The target is an acyl-CoA thioesterase from Pseudomonadota: MAFSVNQKVLFRHCDPAGIVFYPRYYEMMNDCVEEFFDKTLGFPFNELHEVGGVPTAKIETKFCAPSRQGDLLEIVLRCLRLGNSSLSIRITARCGEELRFQSDSTLVFTDRSGRPQSWHAKVAQLLAKCVKEDC

The starting design is a 63-residue minibinder: SEYLYIEIEFENEYFRVVMRLYFPSPYRPLRRFRYSPEEVLQKLRKFLRNSPGLRLKSIRFRR

This is the structural model for those sequences.
Amino acid sequence: MAFSVNQKVLFRHCDPAGIVFYPRYYEMMNDCVEEFFDKTLGFPFNELHEVGGVPTAKIETKFCAPSRQGDLLEIVLRCLRLGNSSLSIRITARCGEELRFQSDSTLVFTDRSGRPQSWHAKVAQLLAKCVKEDC
Amino acid sequence: SEYLYIEIEFENEYFRVVMRLYFPSPYRPLRRFRYSPEEVLQKLRKFLRNSPGLRLKSIRFRR
């Protein structure tokens, strides 16, 4: 079962024509990743940031169709591949059956100086399970 | 032939960051996206959750 959150498209997400301005999608994706770390990995960002961070090393996004104020987006996060210090994910957003964006990215677990570090053992174990279930 | 494409590359001393955005022609955030490459980076920097010392390497635009 892939991780998912719902996001209603709010006034603040939109340009004057009522269409989502694309940087707001990246904010929604950040929120989805943060929630995933908190709820699935038991590793909320307020704890993670005490030992480092999870900067994005690569992200590739295809915007497929516009979203409008009032749309309810289902945002799904799938874990694609786990490395020693990295995680590759796919985030998709759908309104009903219509795909609005697909974004593939690679996150790197870093220490406080920005150097890549190994996932903590329990987090790696949970991530390995996520990759197995999402693939 | 109708993808609007942006590729942004940065680096720090540990790794390279690559960002690629594809916009289909009928969905044209680029028309609202008339700002300089520096403004694009400013709007997206918080998303990237970057380490200090990230340097812009290149920005490419294609139609």
């Amino acid at each position: 079962m892939a991780f998912s959150v719902n996001q209603k498209v709010l006034f603040r997400h939109c340009d004057p024509a009522g269409i989502v301005f694309y940087p707001r999608y990246y904010e929604m994706m950040n929120d989805c990743v943060e929630e995933f770390f908190d709820k699935t990995l038991g590793f909320p960002f307020n704890e993670l940031h005490e030992v480092g961070g999870v900067p994005t090393a690569k992200i590739e996004t295809k915007f497929c169709a516009p979203s409008r104020q009032g749309d309810l987006l289902e945002i799904v996060l799938r874990c694609l591949r786990l490395g020693n210090s990295s995680l590759s994910i796919r985030i998709t957003a759908r309104c009903g059956e219509e795909l609005r964006f697909q974004s593939d990215s690679t996150l790197v677990f870093t220490d406080r100086s920005g150097r890549p570090q190994s996932w903590h053992a329990k987090v790696a174990q949970l991530l390995a399970k996520c990759v197995k279930e999402d693939c | 032939s109708e993808y609007l494409y942006i590729e942004i590359e940065f680096e720090n001393e540990y790794f390279r960051v690559v960002m690629r955005l594809y916009f289909p022609s009928p969905y044209r955030p680029l028309r609202r996206f008339r700002y300089s490459p520096e403004e694009v980076l400013q709007k997206l920097r918080k998303f990237l959750r970057n380490s200090p010392g990230l340097r812009l390497k290149s920005i490419r635009f294609r139609r």

Every structure and binding outcome here is a computer prediction, and none has been measured in the lab.

## Step 1: Positions 23, 27 and 47

With F to M at position 23, Y to K at 27 and F to H at 47, the binder is predicted to grip the target worse. In the parent, the best design so far, F23 and Y27 meet target F63, while F47 rests on target Y26, N30 and I59. The variant has no reliable pose, so losing this aromatic packing is only a plausible cause.

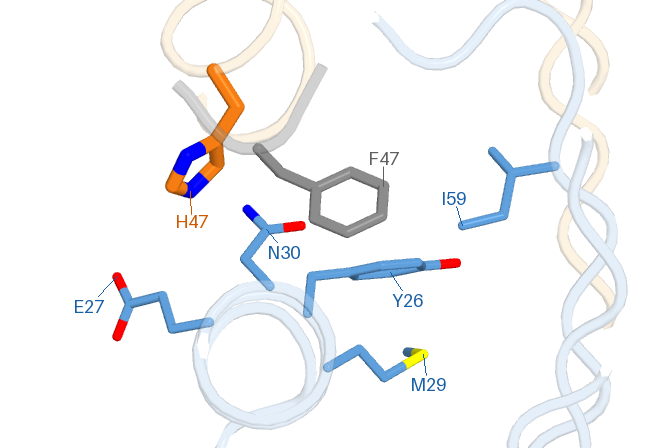
F to H at position 47 near target Y26, N30 and I59, with the old side chain gray, the new one orange and target residues blue. Here and below, any dashes link polar atoms that lie close in one sampled model; the discussion ignores those that don't recur across predictions.

## Step 2: Positions 14, 21 and 33

If the binder acquires Y to F at position 14, L to Y at 21 and F to L at 33, the complex is expected to be less stable. The parent's Y14 lies along target G114, R115 and P116, and its L21 sits among target Y22, Y26 and F63. Tyrosine may crowd that aromatic cluster, but the variant's placement is too uncertain to tell.

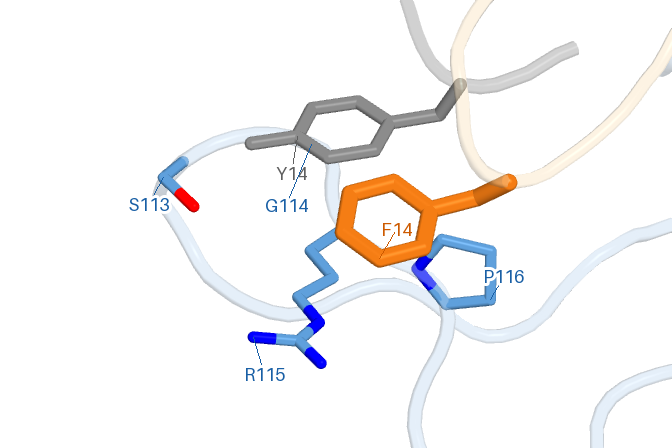
Y to F at position 14, overlaid on the parent's pose beside target G114, R115 and P116.

## Step 3: Positions 20 and 23

Given R to Y at position 20 and F to D at 23, the variant is expected to fall short of the parent in binding. Both sit in the binder's second strand, where R20 makes backbone hydrogen bonds with target I59 and T61, and F23 touches target Y22 and F63. No dependable pose emerges, though a charged aspartate would likely suit those rings poorly.

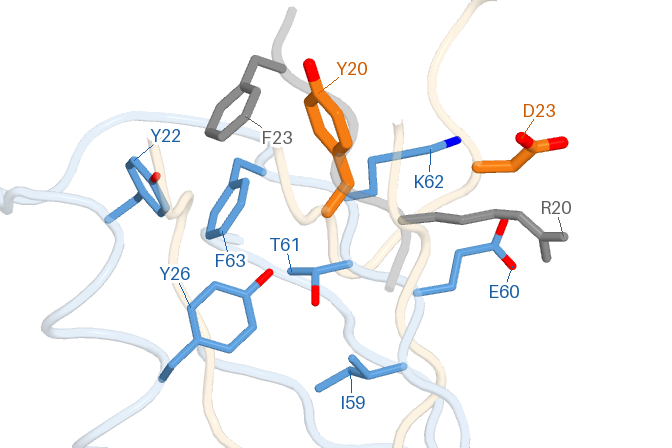
R to Y at position 20 and F to D at 23, overlaid on the parent's pose near target Y22, E60 and F63.

## Step 4: Positions 16 and 21

With R to Y at position 16 and L to N at 21, the predicted grip weakens. The parent's R16 only grazes target A57, whereas its L21 nestles against target Y22, Y26 and F63. A polar asparagine in that greasy spot is the likelier culprit, although the substitutions come together and the variant cannot be placed with confidence.

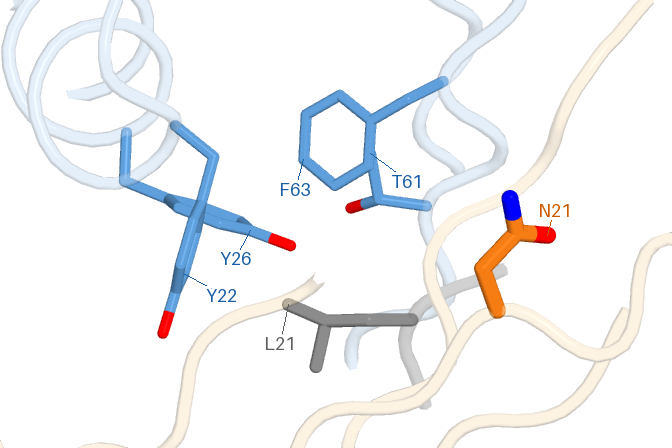
L to N at position 21, overlaid on the parent's pose among target Y22, Y26 and F63.

## Step 5: Position 47

Once the binder acquires F to Y at position 47, the modelled complex is more stable, and this variant becomes the parent. The ring, on the binder's second helix, stays against target Y26 and N30 but leaves I59, while binder P52 gains contact with target G114. A hydroxyl may suit this partly polar patch, though no new hydrogen bond appears to explain the gain.

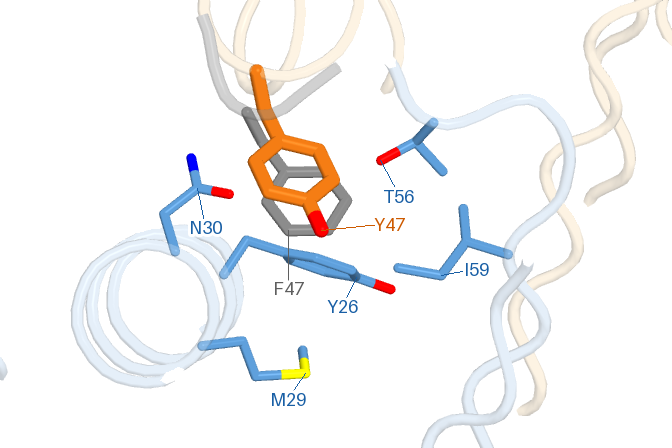
F to Y at position 47, with target Y26, N30, T56 and I59.

## Step 6: Positions 15, 18 and 19

Given F to Y at position 15, V to S at 18 and M to F at 19, predicted binding falls far below the parent's. This stretch of binder strand runs along target A57 and I59, with V18 pairing to both through its backbone. Serine favors strands less than valine does, and the larger side chains may fit badly, but there is no trustworthy pose to check.

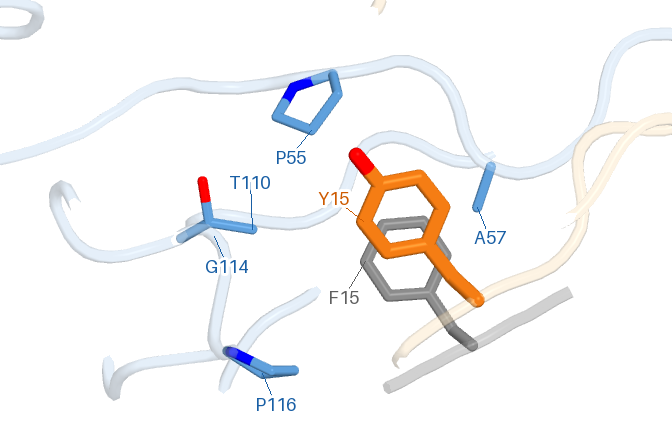
F to Y at position 15, with target P55, A57, T110 and P116.

## Step 7: Positions 15, 20 and 39

With F to V at position 15, R to G at 20 and E to D at 39, the binder is predicted to hold the target far less well. In the parent, F15 leans on target A57, R20 lies against target E60, and E39 just brushes target Y22. The variant's binding mode is unresolved. Valine offers less surface, and flexible glycine may loosen the paired strand.

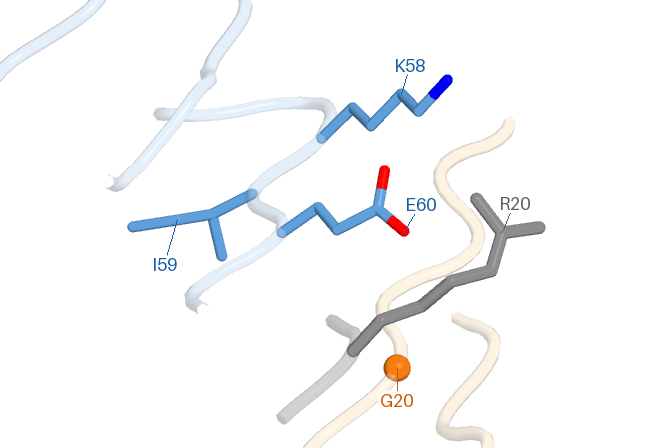
R to G at position 20, overlaid on the parent's pose beside target K58, I59 and E60.

## Step 8: Positions 13 and 21

Assuming the binder acquires E to P at position 13 and L to M at 21, the complex is expected to be far more stable. Both carry forward.

M21 meets the same target rings as leucine, Y22, Y26 and F63, but its flexible, sulfur-bearing chain may fit them better. P13 makes no lasting target contact and could stiffen its loop. Binder F15 also reaches target V108. Neither substitution can take the credit alone.

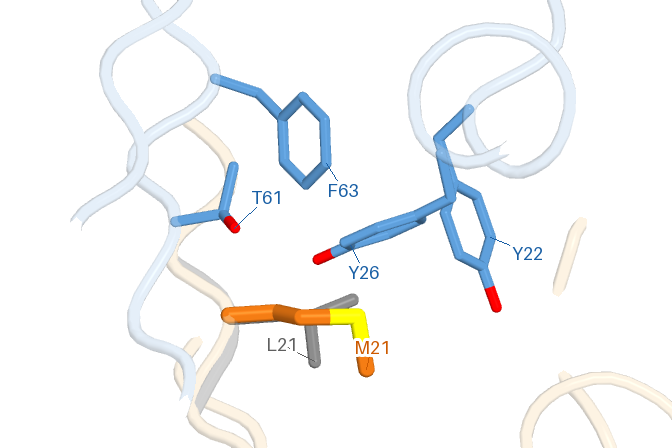
L to M at position 21, with target Y22, Y26 and F63.

## Step 9: Positions 28, 35 and 44

Given R to N at position 28, Y to M at 35 and L to S at 44, the variant is expected to surpass the parent in binding, and it takes over. Loop residue M35 keeps tyrosine's contact with target F21 and adds target Y22. Binder N28 stays clear and S44 only skims target Y22, so the broader packing at 35 is one possible explanation.

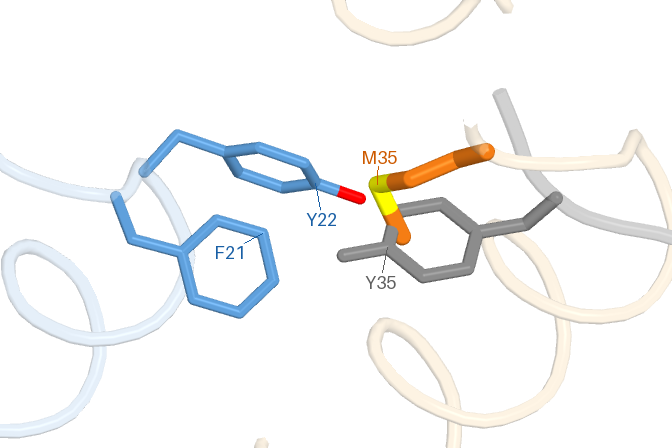
Y to M at position 35 beside target F21 and Y22, with the old binder overlaid on the new pose.

## Step 10: Position 15

With F to I at position 15, the modelled grip is worse. Phenylalanine spans target A57, V108, T110 and P116, whereas isoleucine reaches only P55. Neighboring binder Y14 also loses target P116. Because this substitution comes alone, it is good evidence that hydrophobicity is not enough here: the site seems to need the reach of a flat ring.

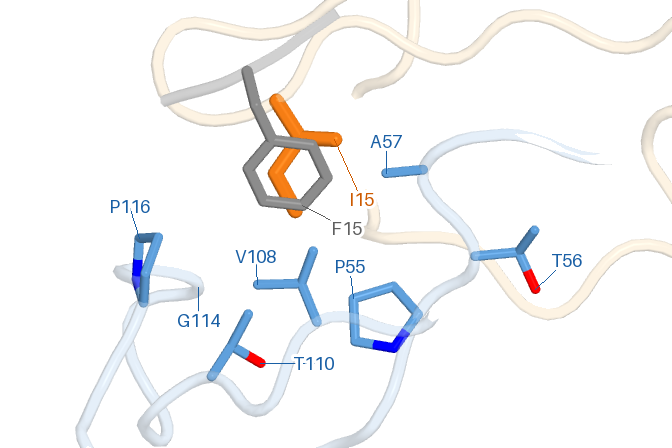
F to I at position 15, with target P55, A57, V108, T110 and P116.

## Step 11: Positions 12, 27 and 43

If the binder takes on N to R at position 12, Y to L at 27 and K to A at 43, the predicted complex is more stable, and all three are kept.

R12 hydrogen bonds to the backbone of target G114, where asparagine had no steady partner. L27 gives up tyrosine's hydrogen bond to target V20 and shifts from target Y25 and F63 to A65 and P66. A43 still touches target P23. Together, the gains apparently outweigh the losses.

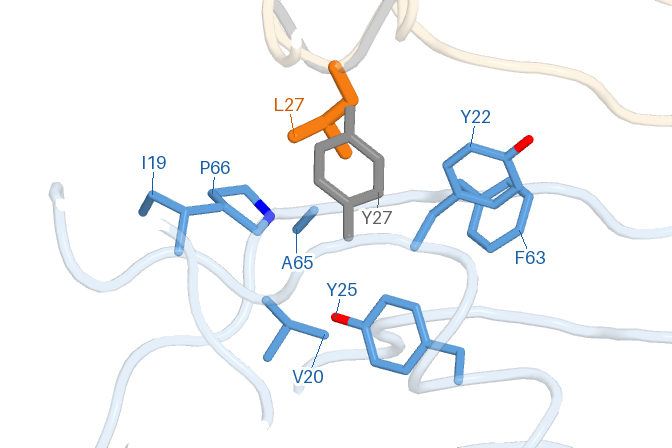
Y to L at position 27, with target V20, F63, A65 and P66.

## Step 12: Positions 40 and 47

Given V to A at position 40 and Y to W at 47, the variant is expected to bind far more weakly than the parent. By now, binder Y47 hydrogen bonds to target R24 and E27. Tryptophan stays on target Y26 but loses those bonds, and binder R12 and F33 lose contacts too. The larger ring may shift the binder, and a new backbone hydrogen bond from A40 to target Y22 does not compensate.

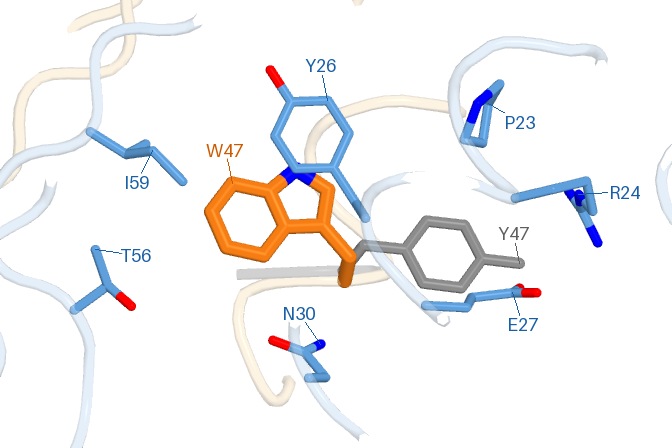
Y to W at position 47, with target R24, Y26, E27 and N30.

## Step 13: Positions 27 and 49

With L to F at position 27 and R to A at 49, the binder is predicted to grip less well. The parent's R49, in a loop, hydrogen bonds to target N30, T56 and the V54 backbone, and alanine keeps none of this. F27 holds target P66 but loses A65. Either change could matter, as could the lost bond between binder R12 and target G114.

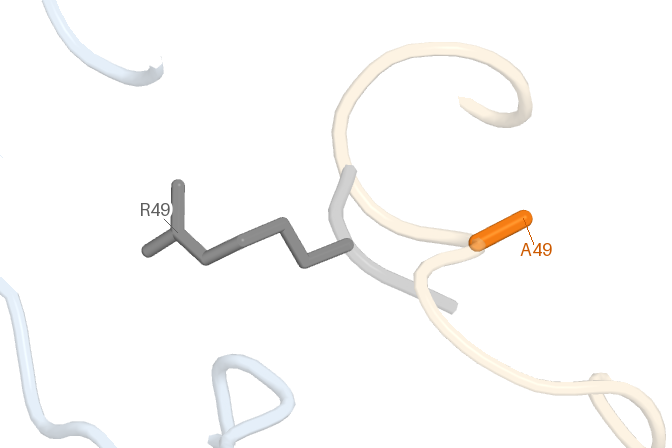
R to A at position 49, with the old binder overlaid on the new pose and no target residue near enough to draw.

## Step 14: Positions 32 and 48

Assuming the binder acquires R to I at position 32 and L to F at 48, the computed complex is more stable, giving a new parent. The contacts do not readily explain why. I32, in the first helix, gives up a salt bridge with target D15, and F48 rests on target T56 as leucine did. Elsewhere, binder L27 gains target F63, while Y47 loses its bonds to target R24 and E27.

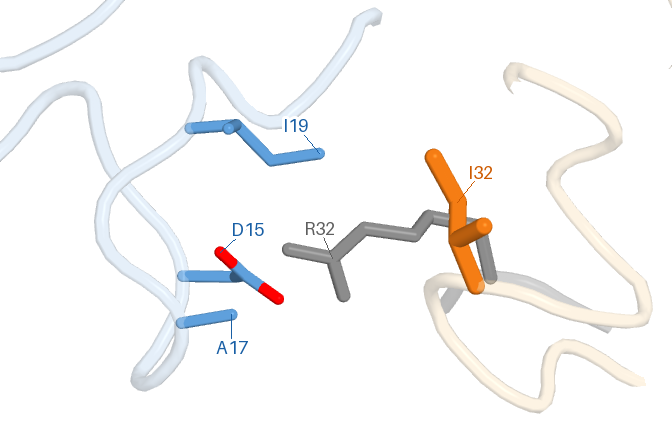
R to I at position 32, with target D15, A17 and I19.

## Step 15: Positions 20 and 24

Given R to G at position 20 and P to E at 24, the variant is expected to fall far short of the parent in binding. G20 keeps the backbone pairing with target I59 and T61 but no longer covers target E60. E24 even gains a salt bridge to target K62 and backbone pairing with target F63. Adding glycine and removing proline may leave the strand too flexible to benefit.

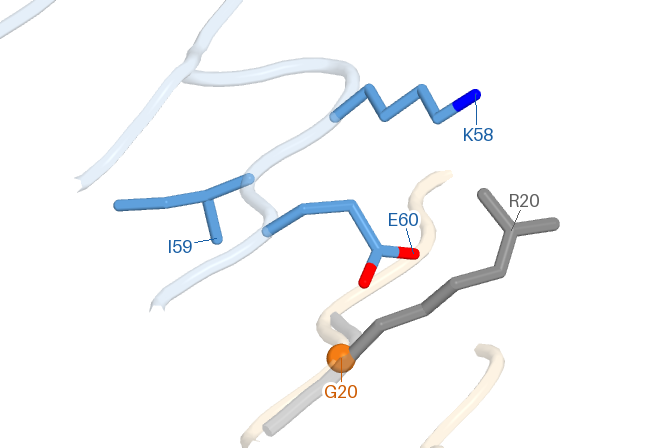
R to G at position 20, with target K58, I59 and E60.

## Step 16: Positions 23, 35 and 51

With F to G at position 23, M to I at 35 and S to F at 51, the predicted grip is much worse. The parent's F23 and M35 together cover target F21, Y22 and F63, while S51 lightly touches target P55. Stripping the ring from 23 probably leaves a gap, but without a credible pose the blame cannot be assigned.

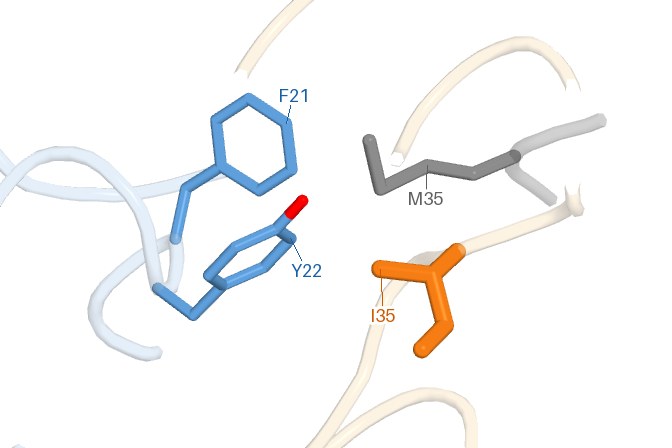
M to I at position 35, with target F21 and Y22.

## Step 17: Positions 15 and 48

If the binder acquires F to R at position 15 and F to I at 48, the complex is expected to be far less stable. R15 retains target V108 but loses A57, T110 and P116, and I48 scarcely reaches target T56. Binder Y47 regains its bonds to target R24 and E27, which suggests that those bonds cannot replace the lost ring packing.

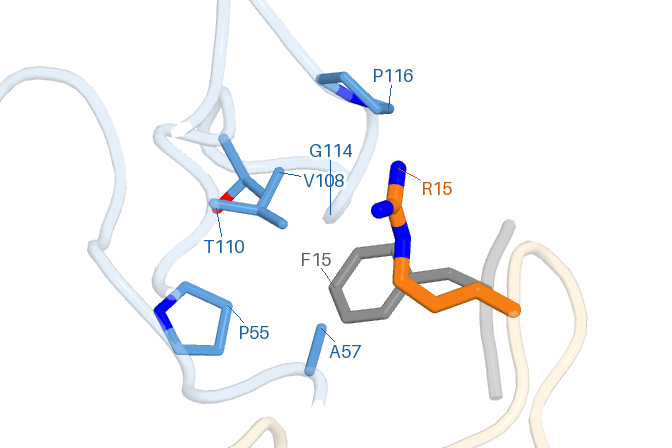
F to R at position 15, with target A57, V108, T110 and P116.

## What the target wants

The best design comes from step 14 and is predicted to bind far better than the start. It combines the substitutions of steps 5, 8, 9, 11 and 14: SEYLYIEIEFERPYFRVVMRMYFPSPLNPLRIFRMSPEEVLQASRKYFRNSPGLRLKSIRFRR

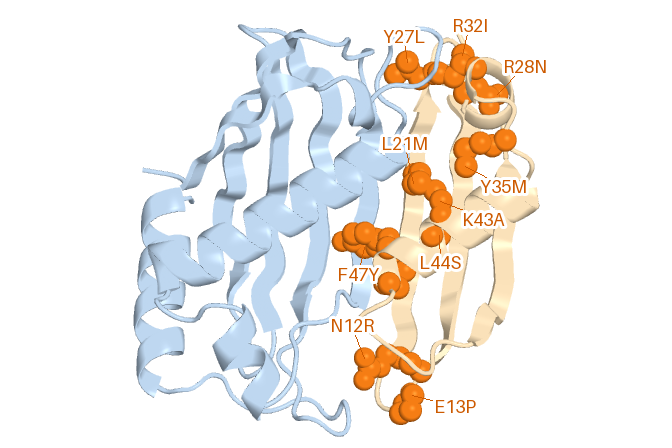
The final complex, with the target pale blue, the binder pale orange and side chains that differ from the start as orange spheres.

The predictions favor a binder strand whose V18, R20 and Y22 pair through the backbone with target A57, I59, T61 and F63. Hydrophobic side chains anchor both ends: binder F15 against target A57, V108, T110 and P116, and binder M21 and F23 in the target's aromatic cluster of Y22, Y26 and F63. Single substitutions support phenylalanine over isoleucine at 15, and tyrosine over phenylalanine at 47, beside target Y26 and N30.

Around this core, the favored binder has R12 bonding to the backbone of target G114, nonpolar L27 and M35 covering hydrophobic patches, and F48 on target T56. Like M21, these arrive with other substitutions, so their individual worth is less certain.

With the same caution, the predictions disfavor glycine at binder position 20, asparagine or tyrosine at 21, tryptophan at 47, alanine at 49, and losing the phenylalanine at 15 or 23. They favor keeping the strand and its hydrophobic anchors over trading them for extra polar contacts.